# Side-chain swaps in a minibinder against a type 1 glutamine amidotransferase

The target is a type 1 glutamine amidotransferase from Acidithiobacillaceae.

Target sequence: MATILVLQHHPDEGLGSLAPLLASLGYATDLRALERGDRVPSSLASYVALIVMGGPMSVHDEAEYPWLRAEKALIRSAAAEQFPILGHCLGAQLISVALGGSVERSPSGQELGWWPVRLSKAGHALWPELPAEFPLFHWHGEHCATLPPDAQVLAYNAATQVQAFALGDRILALQAHPEVTAAQVRRWVDSNSAGPAEEGRYLQTAAEMLADLDAKAARLAATAAALYRPWLAQIKRLG

Starting binder sequence: MTPFEILKQQFPNGDEILKFVWKALDAQEEYLDENPGENGDEAKKASLKFFDELLDEASALKIEEQEAAQ

Co-folded model of the target and the binder:
């Protein structure tokens, strides 16, 4: 059974709807909970792909979280070998900085909640069955300010100009959270119950985020499956 | 001429337009915070809607310019 390495940074930021999708395709996962002391592997020889999840850390927090340095090194090694890499939120930012981009605080402030993204020309080519604009769930305050050389921007919106990018056919990075389930959204909103101390341009309220949540999460899961499909097709098959 | 077409004439590329529009949005919201008037929240929403359209267009231009350079 082909095994995918998954790097996790927070117990509430796991694979979400991607987990049953990977299982349905016959992949096993080796999940490393770095926040609980699991180690970043030094080699990818036992794996067919790398998935890097989100988390509350910044890519700049290596002094507090030294495993971020090990993750960046692993991402660089994976990219040099044309290894499939998928990143979510912090994971997308880690891919960018590891391969020559930069990450900074978003000039728009935090982007929280259900906001649309627009596909670029390259994004439409990769996802021809998706509409030109569709909602994703967002939860970030930093963004990819510059990208690695030869990266293609796949999606954007007013809040965040790099919502998704690709490097070749095997590296896909998503600033948003297509993977989240209704249960995860509820937990994230509930754990942020005090809310931000100030209003922001792209901050939904708890009520807005939870409205019609089951329907929104179901639509998100369908969108997520479409978003992941071209990347999943790049994973080497074992039979 | 649309506001974005005017900006394209005055700036060399999408990145410089983005920087300008962010600065203009920040200044406008700062002004509205200091001078809320009768419809302060509605004025801020209208302001953001106007600038969001410019930010979307500038982002699209920046992406097109990057693709052309590849």
């Amino acid at each position: 059974m082909a095994t995918i390495l998954v790097l996790q940074h927070h117990p509430d930021e796991g694979l979400g709807s991607l987990a049953p999708l990977l299982a349905s395709l016959g992949y096993a996962t080796d999940l490393r909970a770095l926040e609980r002391g699991d180690r970043v592997p030094s080699s990818l020889a036992s794996y067919v792909a790398l998935i890097v999840m989100g988390g509350p850390m910044s890519v700049h927090d290596e002094a507090e979280y030294p495993w971020l340095r090990a993750e960046k090194a692993l991402i660089r090694s994976a990219a040099a070998e044309q290894f499939p890499i998928l990143g979510h939120c912090l994971g997308a930012q880690l891919i960018s900085v590891a391969l020559g981009g930069s990450v900074e605080r978003s000039p728009s402030g935090q982007e929280l909640g259900w906001w649309p993204v627009r596909l670029s020309k390259a994004g439409h080519a990769l996802w021809p069955e998706l509409p030109a604009e569709f909602p994703l769930f967002h939860w970030h305050g930093e963004h990819c300010a510059t990208l690695p050389p030869d990266a293609q921007v796949l999606a954007y919106n007013a809040a965040t100009q790099v919502q998704a990018f690709a490097l070749g056919d095997r590296i896909l990075a998503l600033q948003a959270h297509p993977e989240v389930t209704a249960a995860q959204v509820r937990r994230w909103v509930d754990s942020n119950s005090a809310g931000p101390a100030e209003e922001g341009r792209y901050l939904q309220t708890a009520a807005e985020m939870l409205a019609d949540l089951d329907a929104k999460a179901a639509r998100l899961a369908a969108t997520a499956a479409a978003l992941y499909r071209p990347w999943l097709a790049q994973i080497k098959r074992l039979g | 001429m649309t506001p974005f077409e005017i900006l394209k004439q005055q700036f060399p590329n999408g990145d410089e337009i983005l920087k300008f529009v962010w600065k203009a949005l920040d200044a406008q919201e700062e002004y509205l915070d200091e001078n809320p008037g009768e419809n302060g929240d509605e004025a801020k929403k209208a302001s953001l809607k106007f600038f969001d359209e410019l930010l979307d267009e500038a982002s699209a231009l920046k992406i097109e310019e990057q693709e052309a350079a590849q």

All structures and binding outcomes described here are computed predictions, not measurements.

## 1. E67Y

Should E67Y be made in the starting binder, which serves as the first template, recognition of the target is predicted to deteriorate. Binder E67, late in helix 3, only grazes target S120, K121, A122 and V153. Tyrosine replaces its negative charge with an aromatic ring, and the design cannot be placed reliably on the target. Such faint original contacts do not explain the loss. The template keeps E67.

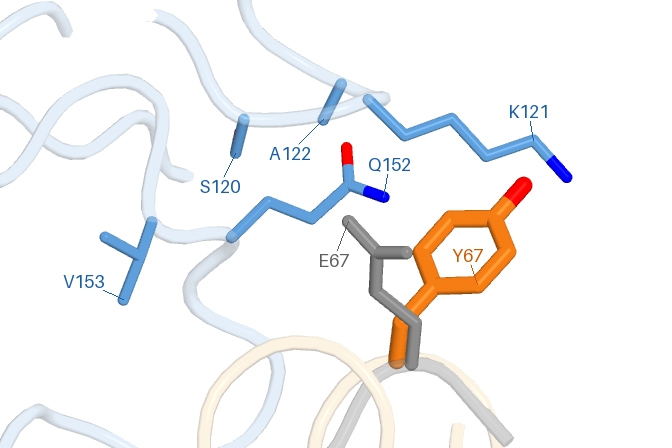
E67Y beside target S120, K121, A122, Q152 and V153, with the old side chain gray, the new one orange and target residues blue. Each close-up shows one of several predicted models, with close polar atoms joined by dashes; the description keeps to bonds found in a majority of the models.

## 2. L48E

In essence, L48E pushes predicted binding sharply downward. Binder L48, in helix 3, rests against target R201, whereas the glutamate design has no dependable bound arrangement. An acid might seem a natural partner for arginine, but arginine also offers a hydrocarbon stem, and nonpolar packing is probably what this position supplies. Leucine stays.

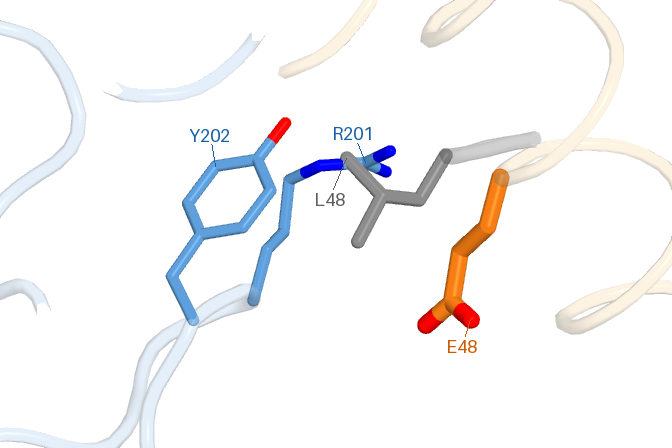
L48E with target R201 and Y202.

## 3. L25E

Summed up briefly, the prediction for L25E is far worse. Binder L25 lies against target R201 from helix 2, and with glutamate in its place the binder's position becomes uncertain. A short, acidic side chain may be unable to preserve that packing, despite the opposite charge nearby. The template is unchanged.

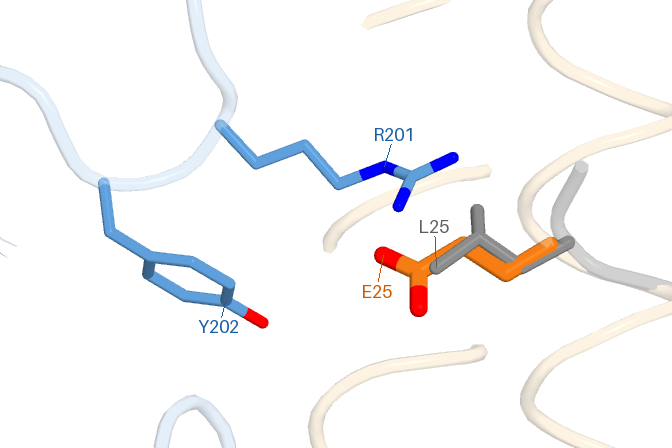
L25E laid onto the template's pose, with target R201 and Y202.

## 4. L25Y

Modelled binding to the target, given L25Y, drops steeply. Tyrosine could in principle cover target R201 as binder L25 does, yet no convincing complex emerges. Its broad, rigid ring may fit this space poorly, which suggests that added bulk alone is no substitute for leucine. The swap is set aside.

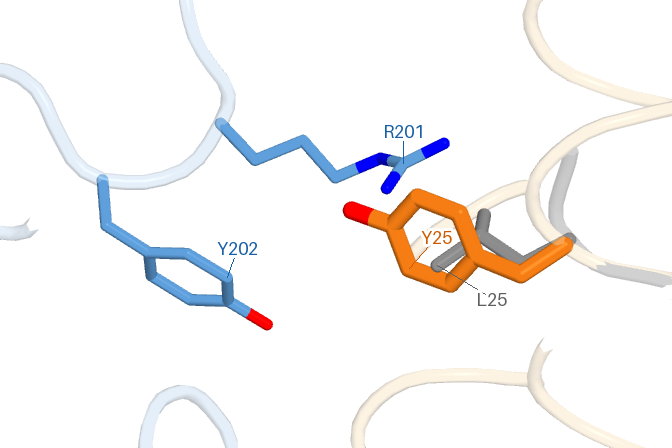
L25Y superimposed on the template's pose, beside target R201 and Y202.

## 5. E67R

The E67R design is expected to be far less able to bind the target. The swap reverses the charge of a binder residue that only brushes target S120, K121, A122 and V153, and it leaves the binding mode unresolved. Repulsion from target K121 is conceivable, but neutral tyrosine also does harm, so loss of the acid is the simpler inference. E67 is retained.

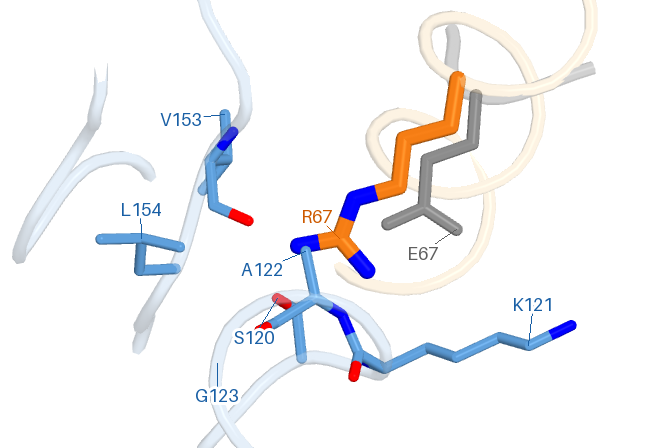
E67R laid onto the template's pose, with target S120, K121, A122, G123, V153 and L154.

## 6. D26E

Grafting D26E onto the template leaves its predicted grip on the target about the same. Binder D26, in helix 2, forms a salt bridge with target R201. Glutamate, longer by a methylene group, makes only glancing contact with that arginine, while binder W22 gains packing against it. The two changes may offset each other, or the bridge may contribute little. The template keeps D26.

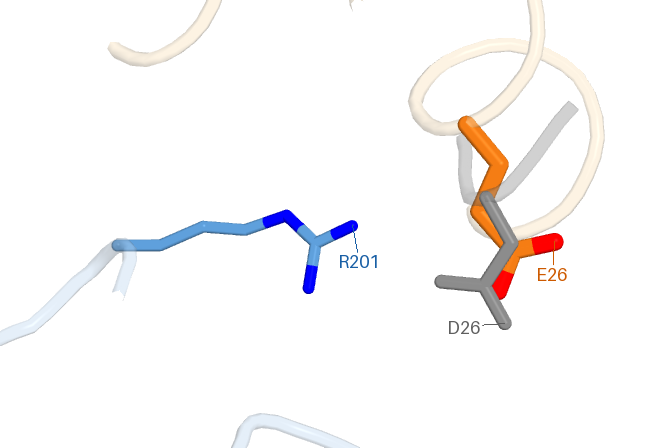
D26E with target R201.

## 7. K62Q

Should K62Q be made, recognition of the target is expected to weaken. Binder K62, in helix 3, leans on target Q161, while the glutamine design yields no trustworthy placement. Glutamine is both shorter and uncharged, so either the reach or the charge of lysine could matter, and this swap cannot separate them. K62 remains.

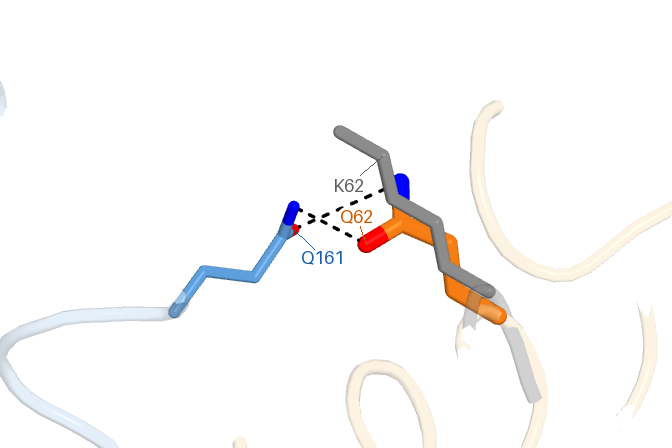
K62Q with target Q161.

## 8. L25R

In essence, L25R pushes predicted binding upward. Binder R25 preserves leucine's packing against target R201 and extends to the target's loop residue S108, which it both touches and hydrogen bonds. Binder W22 meanwhile loses its own contact with S108.

The gain comes even though the two arginines bring like charges close together. A long, flexible stem ending in hydrogen-bond donors plausibly serves both target loops in a way that leucine, glutamate and tyrosine do not. This design becomes the template.

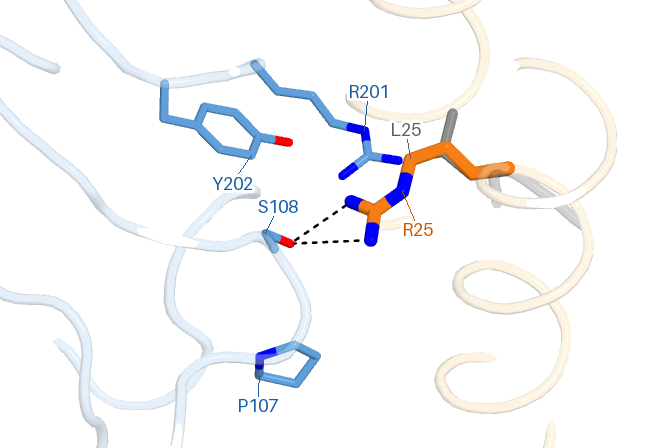
L25R with target P107, S108, R201 and Y202.

## 9. D56E

In a word, the prediction for D56E is better. Binder D56, in helix 3, packs against target R118, forms a salt bridge with it and hydrogen bonds to the backbone of target A158. E56 keeps the salt bridge but exchanges the other contacts for packing against target N157 and A158. The added length seems to let the acid lie along the target while still reaching its charged partner. E56 joins R25 in the template.

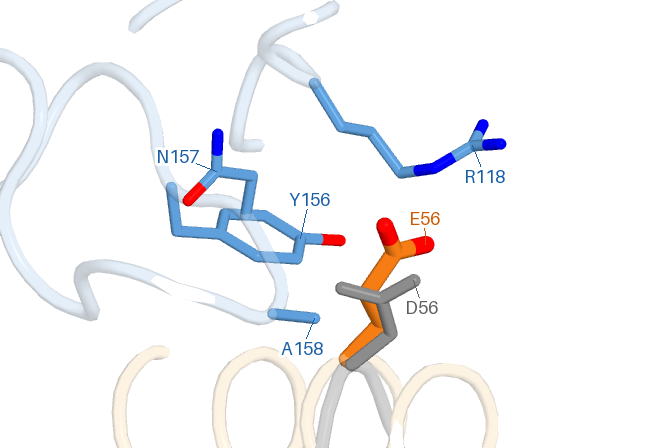
D56E with target R118, Y156, N157 and A158.

## 10. L18K

Computed binding, given L18K, falls a long way. Binder L18, in helix 2, sits against target Q161, and the lysine design finds no well-defined position on the target. A charge may be costly in this spot, or leucine may help hold the binder's own helices together. The template keeps L18.

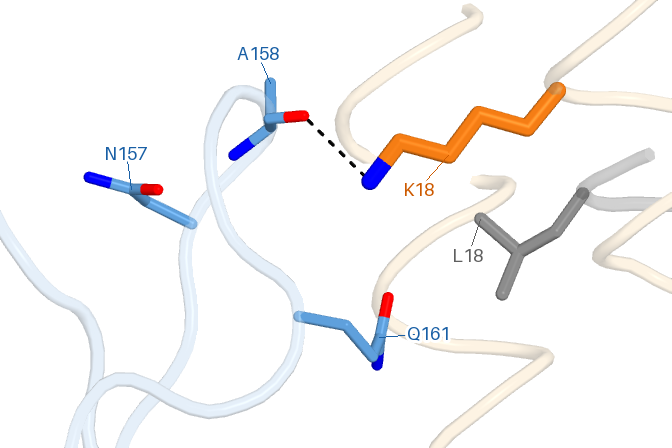
L18K with target N157, A158 and Q161.

## 11. A60I

The A60I swap is predicted to leave the binder much less able to engage the target. Binder A60, in helix 3, meets target Y156 with only a methyl group for a side chain. With isoleucine, the complex is no longer modelled with confidence. Its branching close to the backbone may crowd the tyrosine, although no reliable structure confirms this. Alanine stays.

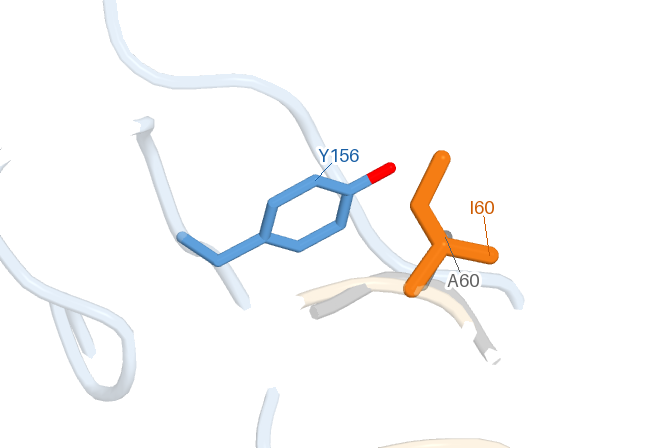
A60I with target Y156.

## 12. S59I

Grafting S59I onto the template greatly improves its predicted grip on the target. Binder S59, in helix 3, contacts target Y156, whereas I59 spans both Y156 and Q161. Nearby, binder E56 gains a hydrogen bond to the backbone of target A158, and binder K62 gains one to target Q161. Packing is lost between binder L18 and target Q161, and between binder E56 and target N157.

Isoleucine probably fills space that the small, polar serine leaves open, and may settle the helix so that its neighbours bond more readily. I59 is carried forward with R25 and E56.

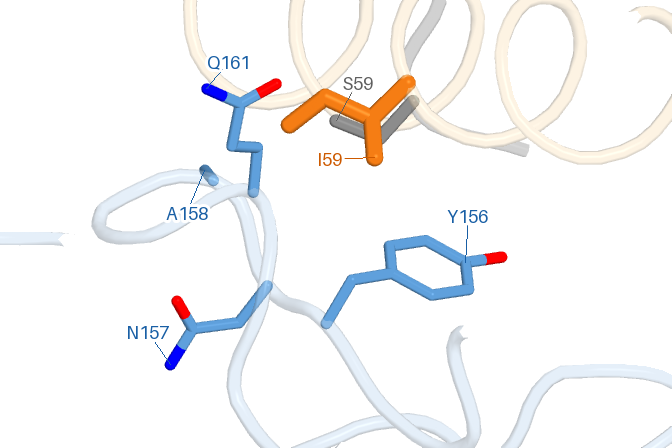
S59I with target Y156, N157, A158 and Q161.

## 13. R25E

Should R25E be made, modelled recognition of the target deteriorates severely. In the current template, binder R25 hydrogen bonds to target S108 and the backbone of target P107, and lies against target S108 and R201. The glutamate design has no credible docked arrangement. Although the swap removes a positive charge beside R201, it also removes reach and hydrogen-bond donors, which appear to matter more. R25 is retained.

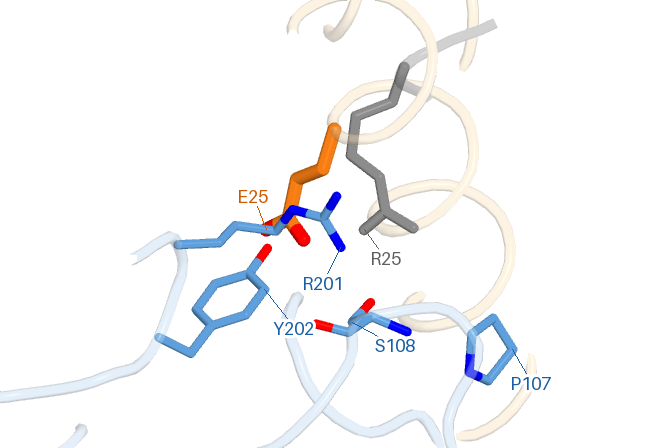
R25E laid onto the template's pose, with target P107, S108, R201 and Y202.

## 14. A60E

In essence, A60E moves predicted binding neither up nor down. Binder E60 keeps alanine's packing against target Y156 and adds a hydrogen bond to it. Binder L18 regains contact with target Q161, binder L48 reaches target Y202, and binder E56 no longer sits near the like charge of target E133.

These apparent gains bring no clear benefit, perhaps because stripping water from a carboxylate has its own cost. Tolerance of glutamate also suggests that isoleucine's difficulty here is one of shape more than size. The template keeps A60.

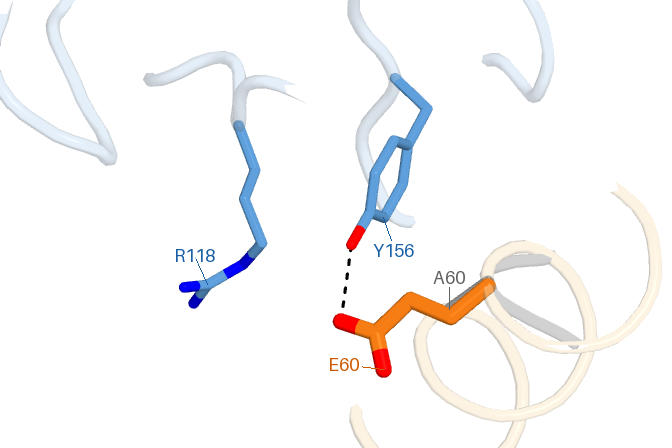
A60E with target R118 and Y156.

## 15. L48D

In a word, the computed outcome of L48D is worse. Binder L48 packs against target R201, but D48 makes no lasting contact with the target. Binder R25 trades its hydrogen bonds to target P107 and S108 for one to target Y202, binder W22 shifts from P107 to S108, and binder L18 touches target Q161 again. Both acids tried at position 48 fare poorly, supporting the inference that it needs a nonpolar side chain. Leucine stays.

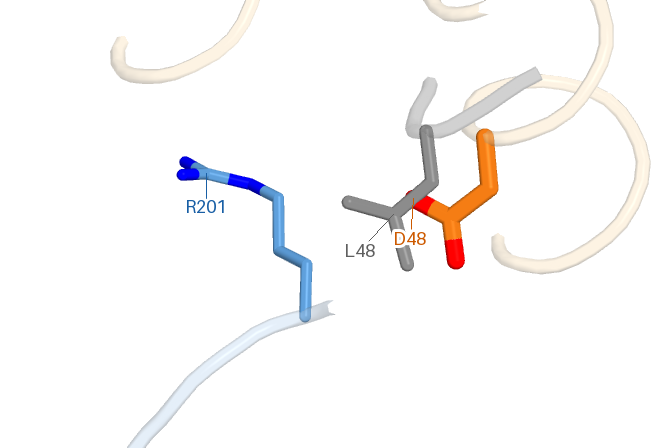
L48D with target R201.

## 16. E67N

Predicted binding, given E67N, drops sharply. Binder E67 only skims target K121 and A122. N67 packs against target Q152 and V153, hydrogen bonds through its own backbone to Q152, and bonds to the backbone of V153. Binder E64 gains packing and a backbone-directed hydrogen bond at target K121, and binder I59 reaches target A158.

In helix 2, however, binder W22 leaves target P107, and binder R25 loses its hydrogen bonds to target P107 and S108. Those losses may outweigh the new contacts. Every replacement tried for E67 removes its charge and does harm, though its own contacts do not reveal why. The swap is not adopted.

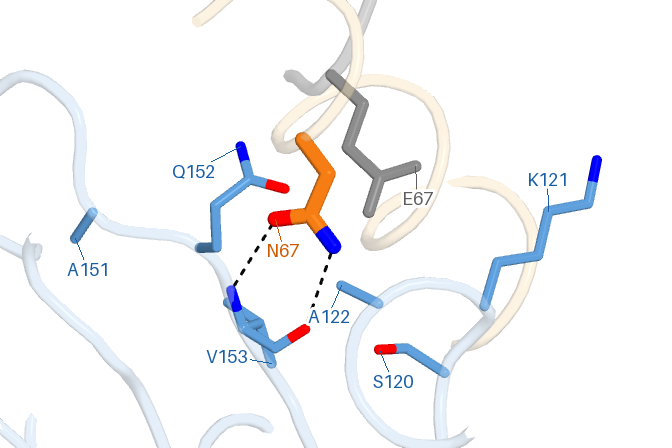
E67N with target S120, K121, A122, A151, Q152 and V153.

## The resulting design and what the target favors

The best design overall carries L25R, D56E and S59I. It is predicted to bind far better than the starting binder, and its interface is modelled with confidence.

Final binder sequence: MTPFEILKQQFPNGDEILKFVWKARDAQEEYLDENPGENGDEAKKASLKFFDELLEEAIALKIEEQEAAQ

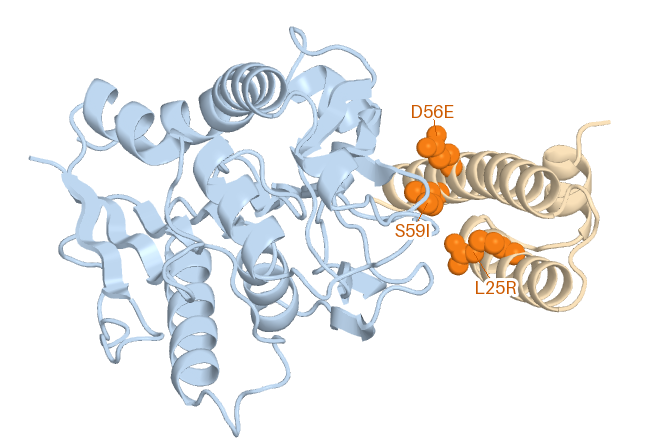
The whole final complex, with the target pale blue, the binder pale orange and the side chains that differ from the start as orange spheres.

Around target R201, the predictions favor leucine at binder position 48 and arginine at 25, whose length and donor groups also engage target P107 and S108. Binder W22 rests on P107, and binder D26 and E29 form salt bridges with R201, although position 26 accepts either acid.

Along binder helix 3, they favor glutamate at 56 for target R118, a branched hydrophobic residue at 59 for target Y156 and Q161, alanine or glutamate at 60, and lysine at 62. Binder D52, L55, I63 and Q70 also contact the target, but their preferences are untested. Binder L18 and E67 are worth keeping despite having little direct contact in the final complex.

The predictions disfavor acids at binder positions 25 and 48, tyrosine at 25, lysine at 18, isoleucine at 60, glutamine at 62, and tyrosine, arginine or asparagine at 67. Overall, they reward side chains whose length and shape extend existing packing, while neither an opposite charge nor an added hydrogen bond is enough by itself.